Side-chain preferences of a nanobody designed against an Acinetobacter protein

A helical glutamate, its carboxylate open to hydrogen bonding and its stem to packing, distinguished the site studied on the HipA N-terminal subdomain 1 domain-containing protein of Acinetobacter. All structures and binding outcomes described here were computed, and none came from an assay.

Target sequence: MSEQKYHWYLIGYTFNDKSNNGNTRNFSIQLPLETFLPPVSKSKLNELSIIGAEWIQKNDPATQPENLFAISICYLGEMTQSQFNA

Starting nanobody: EVQLVESGGGVVQPGRSLRLSCAASGFSFIVYNMHWVRQAPGKGLEWIGNINWLDSTYYNPSLKSLVTISRDDSTNTLYLQMNSLRAEDTAIYYCARDDGIGGPPPTFNPELVSWGKGTLVTVSS

The predicted pose of the binder on its target:
Amino acid sequence: MSEQKYHWYLIGYTFNDKSNNGNTRNFSIQLPLETFLPPVSKSKLNELSIIGAEWIQKNDPATQPENLFAISICYLGEMTQSQFNA
Amino acid sequence: EVQLVESGGGVVQPGRSLRLSCAASGFSFIVYNMHWVRQAPGKGLEWIGNINWLDSTYYNPSLKSLVTISRDDSTNTLYLQMNSLRAEDTAIYYCARDDGIGGPPPTFNPELVSWGKGTLVTVSS
């Protein structure tokens, strides 16, 4: 049985970290989807920004992000998790 | 604090339909994948299906023809529509938030979700 393939995206984010004198910080997430990302309207871009906000709180809960938003959307291709990790 | 409160359970006759609701609070509902799961008396957990943050739905093949999952992001509410109910559908029904943020619709893992309180559905003549 073949492993599930996903459409992989790299989503880039920026924010100002209030816990660190408001310094600008950047990070990215690796987002696998079973379908292509739908057309990215302003509302969809806001949803992607909320994903970044949730991600940083879960993975670095000491941060106090302000002005967090998605700044880039990069399509990486269709591949399995094993292929992505290779 | 993540809170998930199911409602809409009760006693229904076989062949009828029932819609369950799950009110979500304490997190950004719109970007999470959500599951419905049930547990019949004396049985293990049975995954019903999920709906991802992009509104795509995935179902347990054995239940696919009987259920529909939907979400209303404006009211932070997850729904389970069940049709043609049978006695074997008697169970506690739970909604669950997948703890993965924005990822693929996962294989359900009961250790990696936040659980609701459950609502009892009894299908009886």

Residues were numbered sequentially along each chain, without an antibody numbering scheme. In the starting model the glutamate, target Glu54, accepted hydrogen bonds from Ser28 and Tyr32 in the binder's CDR1. Binder Ile30, Val31, Trp53, Asp99 and Ile101 lined the helical surface from target Glu47 to Lys58. Binder Leu54, Tyr58, Pro104 and Pro105 reached the adjoining strands and loop, including target Tyr6, Pro32, Leu33 and Glu34. Each new design was made from, and compared with, the best so far, termed the working design.

The first design carried Tyr32→Lys and was predicted to bind more weakly than the starting nanobody. The tyrosine had both lain against target Glu54 and hydrogen-bonded to it, whereas the lysine formed only a salt bridge. Several neighbouring contacts also shifted, but a complementary charge appeared to be a poor exchange for the ring and its hydroxyl. Tyr32 was retained.

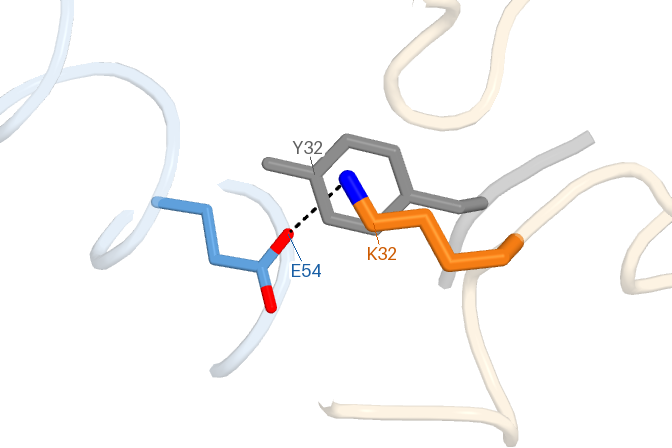
Tyr32→Lys beside target Glu54, with the old side chain in gray, the new one in orange and the target in blue. Dashes in these pictures mark polar contacts in a single prediction; some don't hold up in repeat predictions, and the text doesn't count them.

For Pro104→Trp in CDR3, the computed verdict was a greatly impaired binder. The proline had rested on target Tyr6 and Pro32, and with tryptophan the binder could not be placed reliably. No new contacts could therefore be read, although a bulky indole may have been unable to sit where the compact ring had. The substitution was discarded.

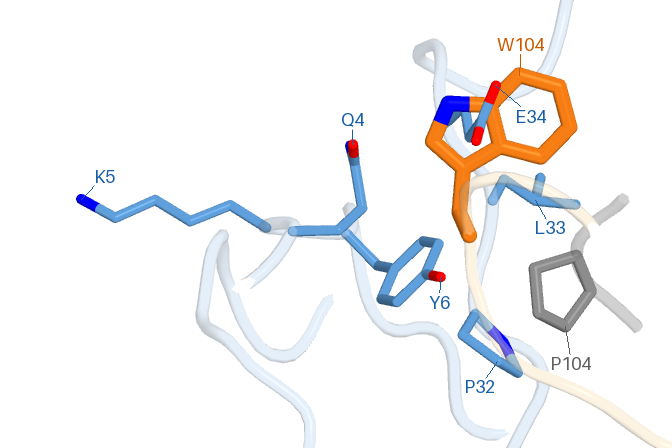
Pro104→Trp laid onto the earlier design's pose, with target Gln4, Lys5, Tyr6, Pro32, Leu33 and Glu34.

Ser28→Arg in CDR1 was expected to improve binding. The serine's hydrogen bond to target Glu54 was lost, but the arginine still lay against that residue and extended to target Ile50. No salt bridge appeared, so the benefit plausibly came from the longer side chain covering more of the helix. This became the working design.

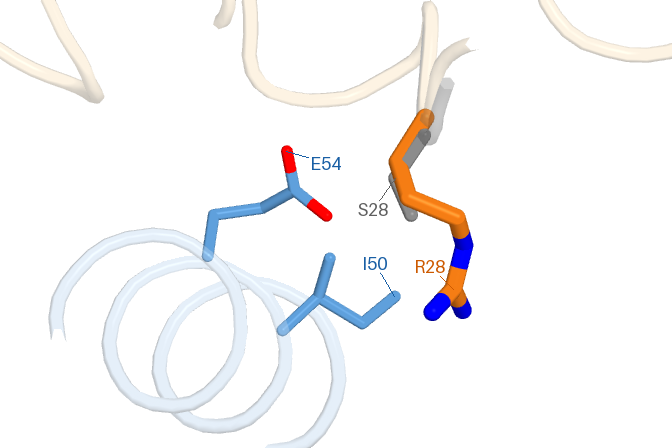
Ser28→Arg with target Ile50 and Glu54.

When Gly100→Asp, Ile101→Pro and Pro106→Gly were introduced together into CDR3, predicted binding improved. Asp100 formed a salt bridge with target Lys58, where the glycine had made no lasting contact. Pro101 kept the isoleucine's packing against target Ile51 and Glu54 but no longer reached Lys58. Gly106, unlike its predecessor, grazed target Tyr6 and Glu34, and binder Trp53 gained contact with target Leu37. This comparison could not apportion the credit, and all three substitutions were carried forward.

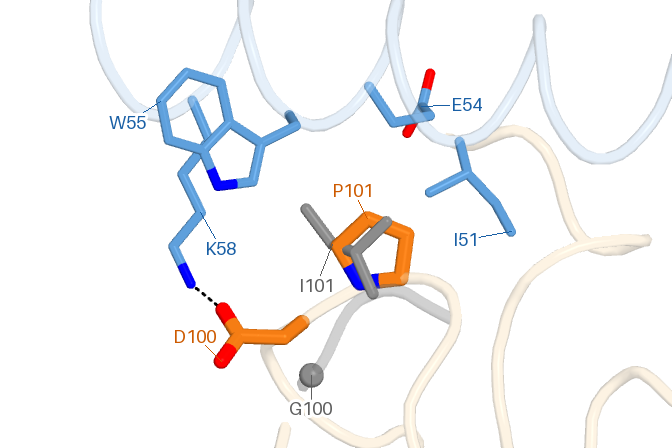
Ile101→Pro and Gly100→Asp with target Ile51, Glu54, Trp55 and Lys58.

Pro101→Met was evaluated next and was predicted to bind far more weakly than the working design. The proline had sat against target Ile51 and Glu54, while the methionine variant yielded no dependable model of the complex. Since proline restricts the backbone, its removal may have let CDR3 lose a favorable shape. The working design was unchanged.

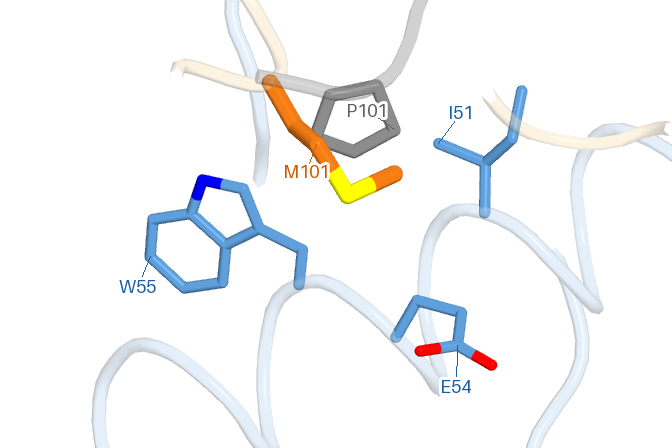
Pro101→Met with target Ile51, Glu54 and Trp55.

The Ser56→Asp design, altered in CDR2, was computed to be a roughly equivalent binder. The serine had no persistent partner, and the aspartate only brushed target Thr35. The position seemed too peripheral for the added charge to matter, and serine was kept.

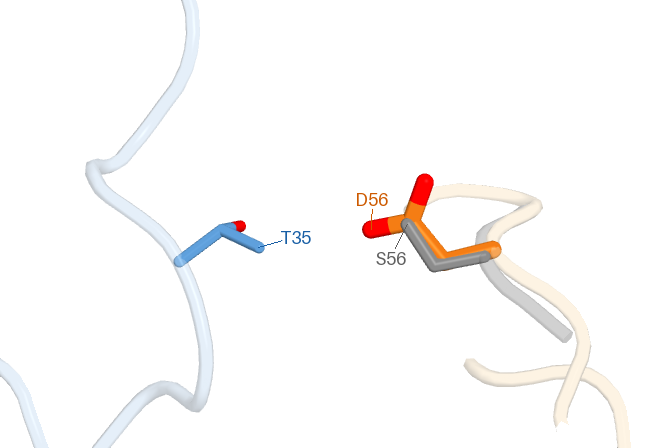
Ser56→Asp with target Thr35.

Pro101→Ile, which restored the starting residue, was expected to weaken binding greatly. The isoleucine met target Glu54, Trp55 and Lys58 but lacked the proline's contact with Ile51. Binder Pro105 gained contacts with target Tyr6 and Leu33, while binder Trp53 lost target Leu33 and Leu37, and binder Asp99 lost its backbone hydrogen bond to target Lys58. Such scattered changes suggested that proline helped set the seating of the binder, at least alongside Asp100 and Gly106. It was retained.

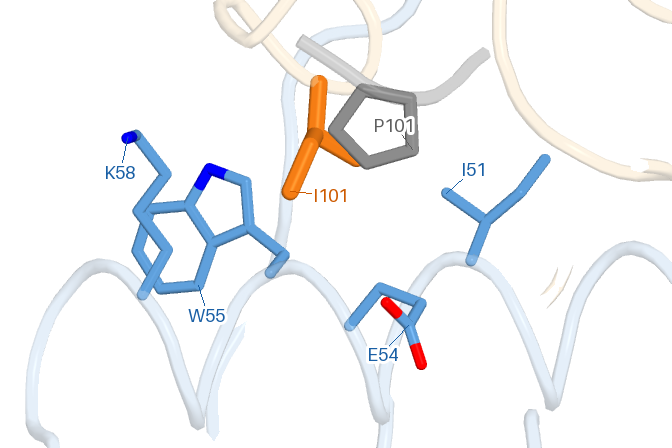
Pro101→Ile with target Ile51, Glu54, Trp55 and Lys58.

With Asp100→Trp introduced, modelled binding weakened. The salt bridge to target Lys58 gave way to packing against target Trp55, Lys58 and Asn59, and binder Arg97 now lay close to the like charge of that lysine. The broader contact apparently did not make up for the poorer electrostatics, so Asp100 stayed.

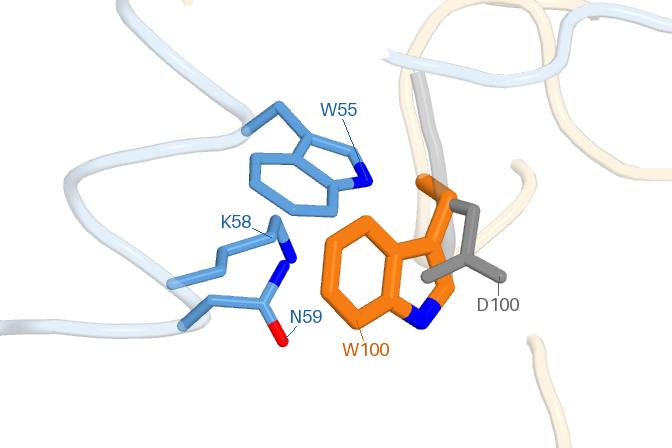
Asp100→Trp with target Trp55, Lys58 and Asn59.

A design bearing Pro101→Val was predicted to bind far more weakly than the working design. Valine touched target Ile51 and Glu54 just as proline had, so its own contacts did not explain the result. Elsewhere, binder Trp53 lost target Leu33 and binder Pro104 lost target Glu34, although the binder gained a salt bridge through Arg28 and packing through Pro105. This was again consistent with a conformational role for proline, and valine was not adopted.

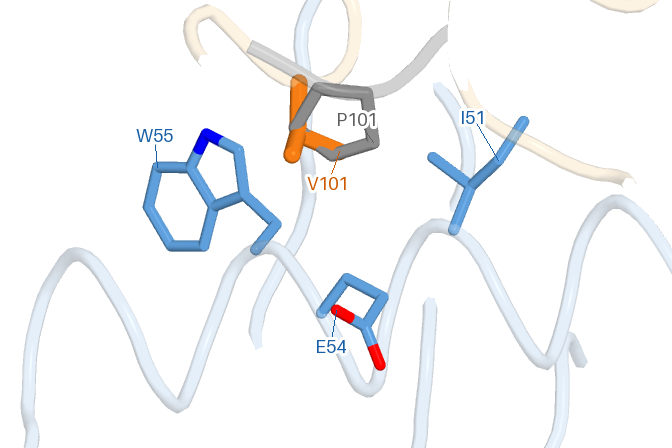
Pro101→Val with target Ile51, Glu54 and Trp55.

For Asn33→Ala in CDR1, the prediction was an improved binder. Neither residue made a sustained contact with the target. However, binder Asn52 gained a hydrogen bond to target Glu34 and binder Trp53 reached target Lys44, while binder Pro101 lost contact with target Ile51. The effect was presumably indirect, with the smaller side chain perhaps giving CDR2 room to settle. Ala33 entered the working design.

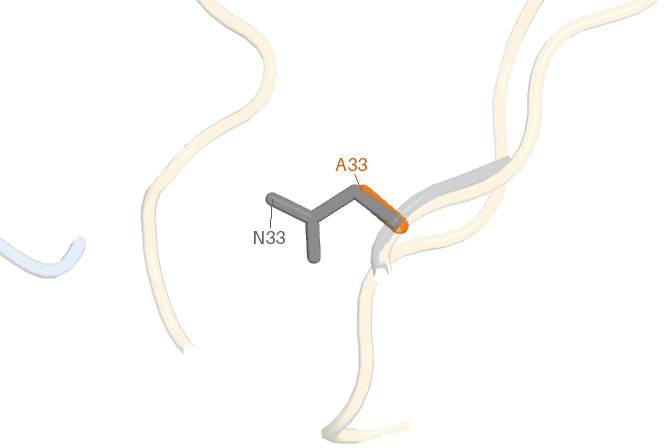
Asn33→Ala, with no target residue near enough to be drawn.

The combination of Val31→Thr, Tyr32→Arg and Asp99→Leu was expected to weaken binding severely. Val31 had covered target Glu47, Ile50 and Ile51, Tyr32 had engaged target Glu54, and Asp99 had made a backbone hydrogen bond to target Lys58. No trustworthy arrangement emerged for the variant. A hydroxyl beside the target's isoleucines and the loss of the aromatic ring were both plausible costs, but no single substitution could be blamed. None was kept.

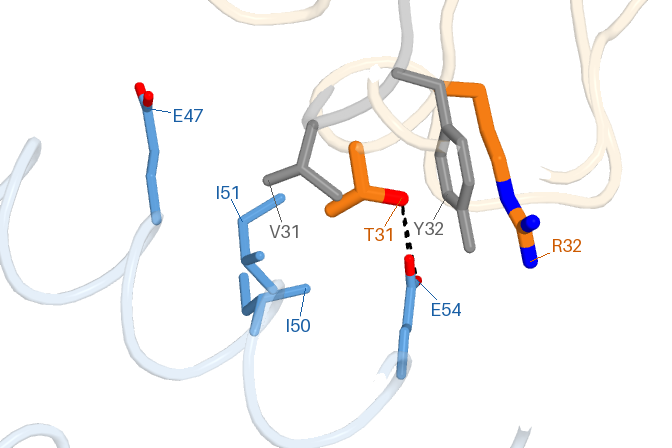
Val31→Thr and Tyr32→Arg with target Glu47, Ile50, Ile51 and Glu54.

When Arg28→Ser, Ile30→Ser and Pro105→Gly were made together, predicted binding weakened. Ser28 recovered its hydrogen bond to target Glu54 but did not reach Ile50. Ser30 gave up the isoleucine's packing against target Glu47, and Gly105 lost the proline's faint contact with target Glu34. That glutamate also exchanged binder Asn52 for Tyr58 as its hydrogen-bond partner and parted from binder Pro104. The smaller residues probably buried less surface, though their separate effects were unresolved, and the design was set aside.

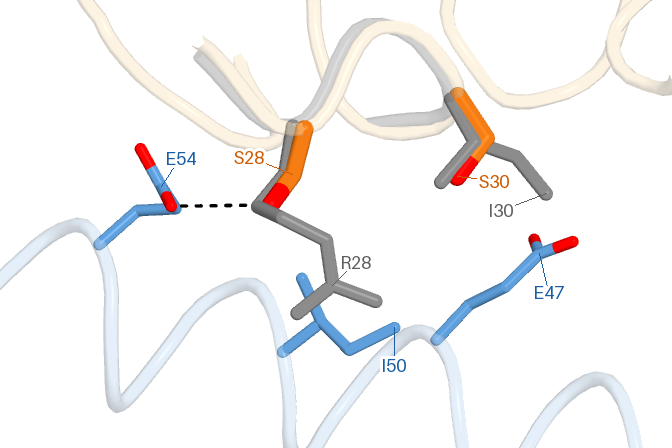
Arg28→Ser and Ile30→Ser with target Glu47, Ile50 and Glu54.

Gly102→His in CDR3 gave a design predicted to bind far more weakly than the working design. The glycine had skimmed target Leu31, Pro32, Leu33 and Ile51, and the histidine variant could not be positioned with any certainty. The loop may have passed too close to this nonpolar surface to admit an imidazole ring. Glycine remained.

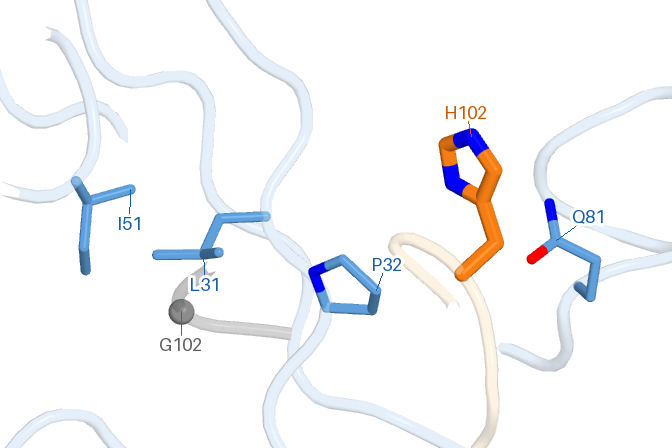
Gly102→His laid onto the earlier design's pose, with target Leu31, Pro32, Ile51 and Gln81.

For Gly102→Leu, the computed verdict was a greatly impaired binder. In place of the glycine's light contacts, leucine found hydrophobic partners in target Ile29, Ile51 and Trp55, and binder Pro105 reached target Tyr6. Yet binder Asn52 lost its hydrogen bond to target Glu34, and binder Trp53 lost target Leu33 and Leu37. Together with the histidine result, this suggested that bulk here, polar or not, displaced the binder. Leucine was rejected.

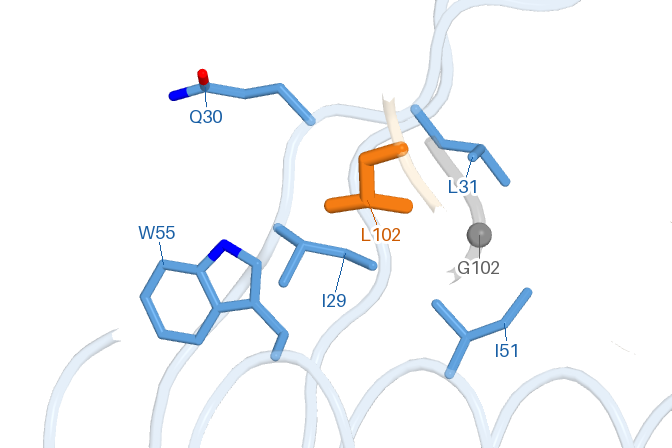
Gly102→Leu, with the old binder laid onto the new pose, beside target Ile29, Gln30, Leu31, Ile51 and Trp55.

Ile30→Asn in CDR1 was expected to weaken binding. The isoleucine had leaned on target Glu47, whereas the asparagine made only glancing contact with target Glu47 and Ile50. Because the two side chains are similar in size, the loss pointed to the value of nonpolar packing, presumably on the glutamate's methylene groups. Ile30 was kept.

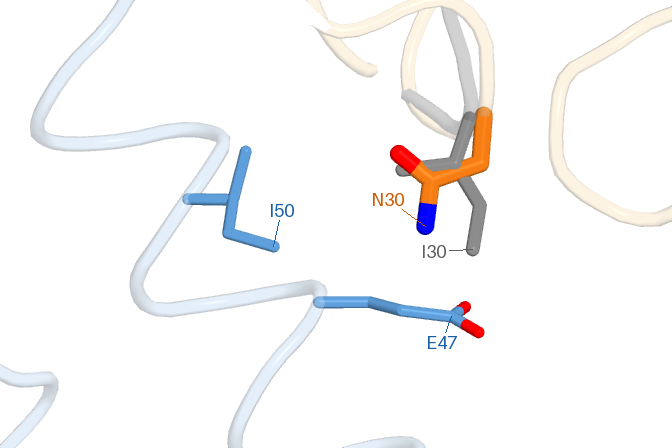
Ile30→Asn with target Glu47 and Ile50.

On introduction of Asp100→Arg, modelled binding weakened. The salt bridge with target Lys58 disappeared, and the arginine found no stable partner. As with tryptophan at this position, the simplest reading was that the lysine favored an opposing charge. The working design kept its aspartate.

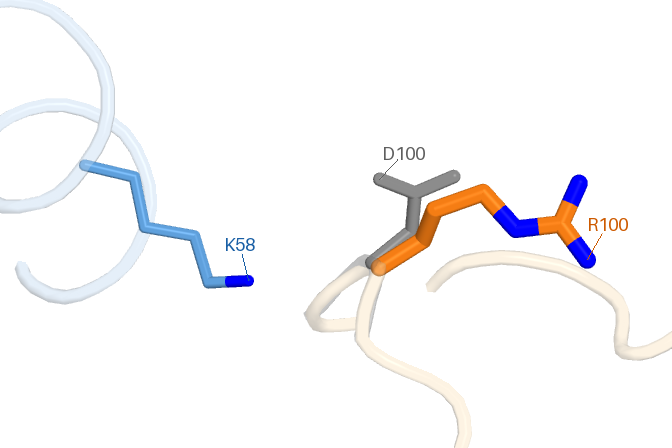
Asp100→Arg with target Lys58.

Pro101→Ile was evaluated again, now in the presence of Ala33, and was predicted to bind far more weakly than the working design. The isoleucine added target Trp55 to the proline's contact with Glu54, and binder Pro105 gained target Tyr6 and Pro32. However, binder Asp100 lost its salt bridge, binder Trp53 lost target Leu33, and the hydrogen bond to target Glu34 passed from binder Asn52 to Tyr58. Replacing the proline once more seemed to unsettle the wider interface, and it was retained.

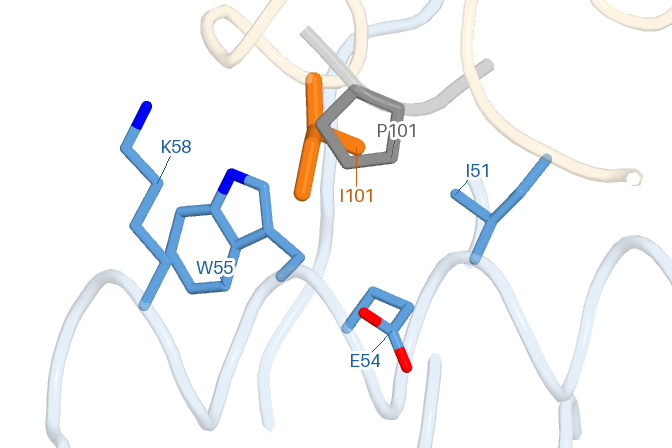
Pro101→Ile with target Ile51, Glu54, Trp55 and Lys58.

The Ile30→Phe design was computed to be a greatly impaired binder. The isoleucine had contacted target Glu47, but no credible complex was obtained with phenylalanine. Read alongside the asparagine result, this implied that the position needed a suitable size and shape as well as hydrophobicity. The substitution was not carried forward.

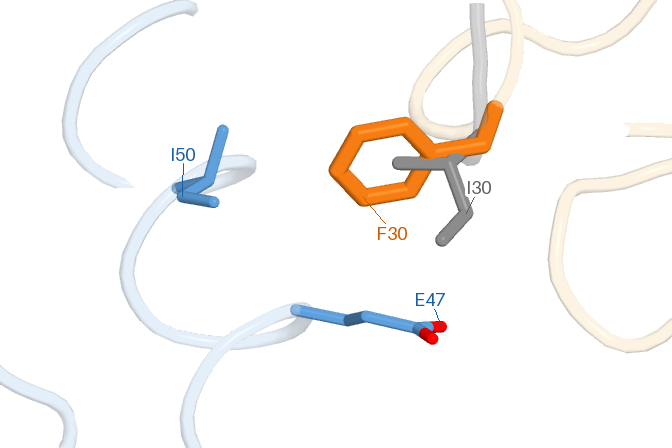
Ile30→Phe with target Glu47 and Ile50.

The best design overall therefore carried Ser28→Arg, Asn33→Ala, Gly100→Asp, Ile101→Pro and Pro106→Gly. It was predicted to bind far more strongly than the starting nanobody, and its interface was modelled with confidence.

Final sequence: EVQLVESGGGVVQPGRSLRLSCAASGFRFIVYAMHWVRQAPGKGLEWIGNINWLDSTYYNPSLKSLVTISRDDSTNTLYLQMNSLRAEDTAIYYCARDDDPGGPPGTFNPELVSWGKGTLVTVSS

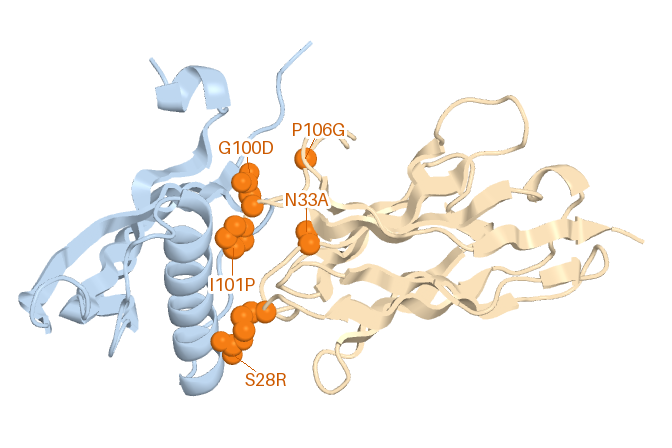
The whole final complex, with the target in pale blue, the binder in pale orange and the side chains that differ from the start as orange spheres.

Taken together, the predictions favored a binder that covered the helical surface closely, including its charged residues. In CDR1 this meant a long arginine at 28 across target Ile50 and Glu54, a medium-sized aliphatic residue at 30 on target Glu47, and a tyrosine at 32 offering Glu54 both a ring and a hydrogen bond. Alanine was preferred to asparagine at 33, outside direct contact. Binder Val31 added packing on the helix, while Trp53 spanned target Leu33, Leu37, Lys44, Glu47, Leu48 and Ile51, with binder Leu54 beside it and binder Asn52 and Tyr58 on target Glu34. These last binder positions were never varied alone, so their importance rested on modelled contacts.

In CDR3, the predictions favored an acidic residue at 100 opposite target Lys58, proline at 101, glycine at 102 and a compact proline at 104 against target Tyr6, Pro32 and Glu34. They disfavored large side chains at binder positions 102 and 104, a polar or aromatic residue at 30, lysine at 32, loss of the negative charge at 100 and every tested replacement of Pro101. New hydrophobic contacts or salt bridges did not by themselves ensure stronger predicted binding, and every design in which binder Trp53 was seen to lose target Leu33 fared far worse.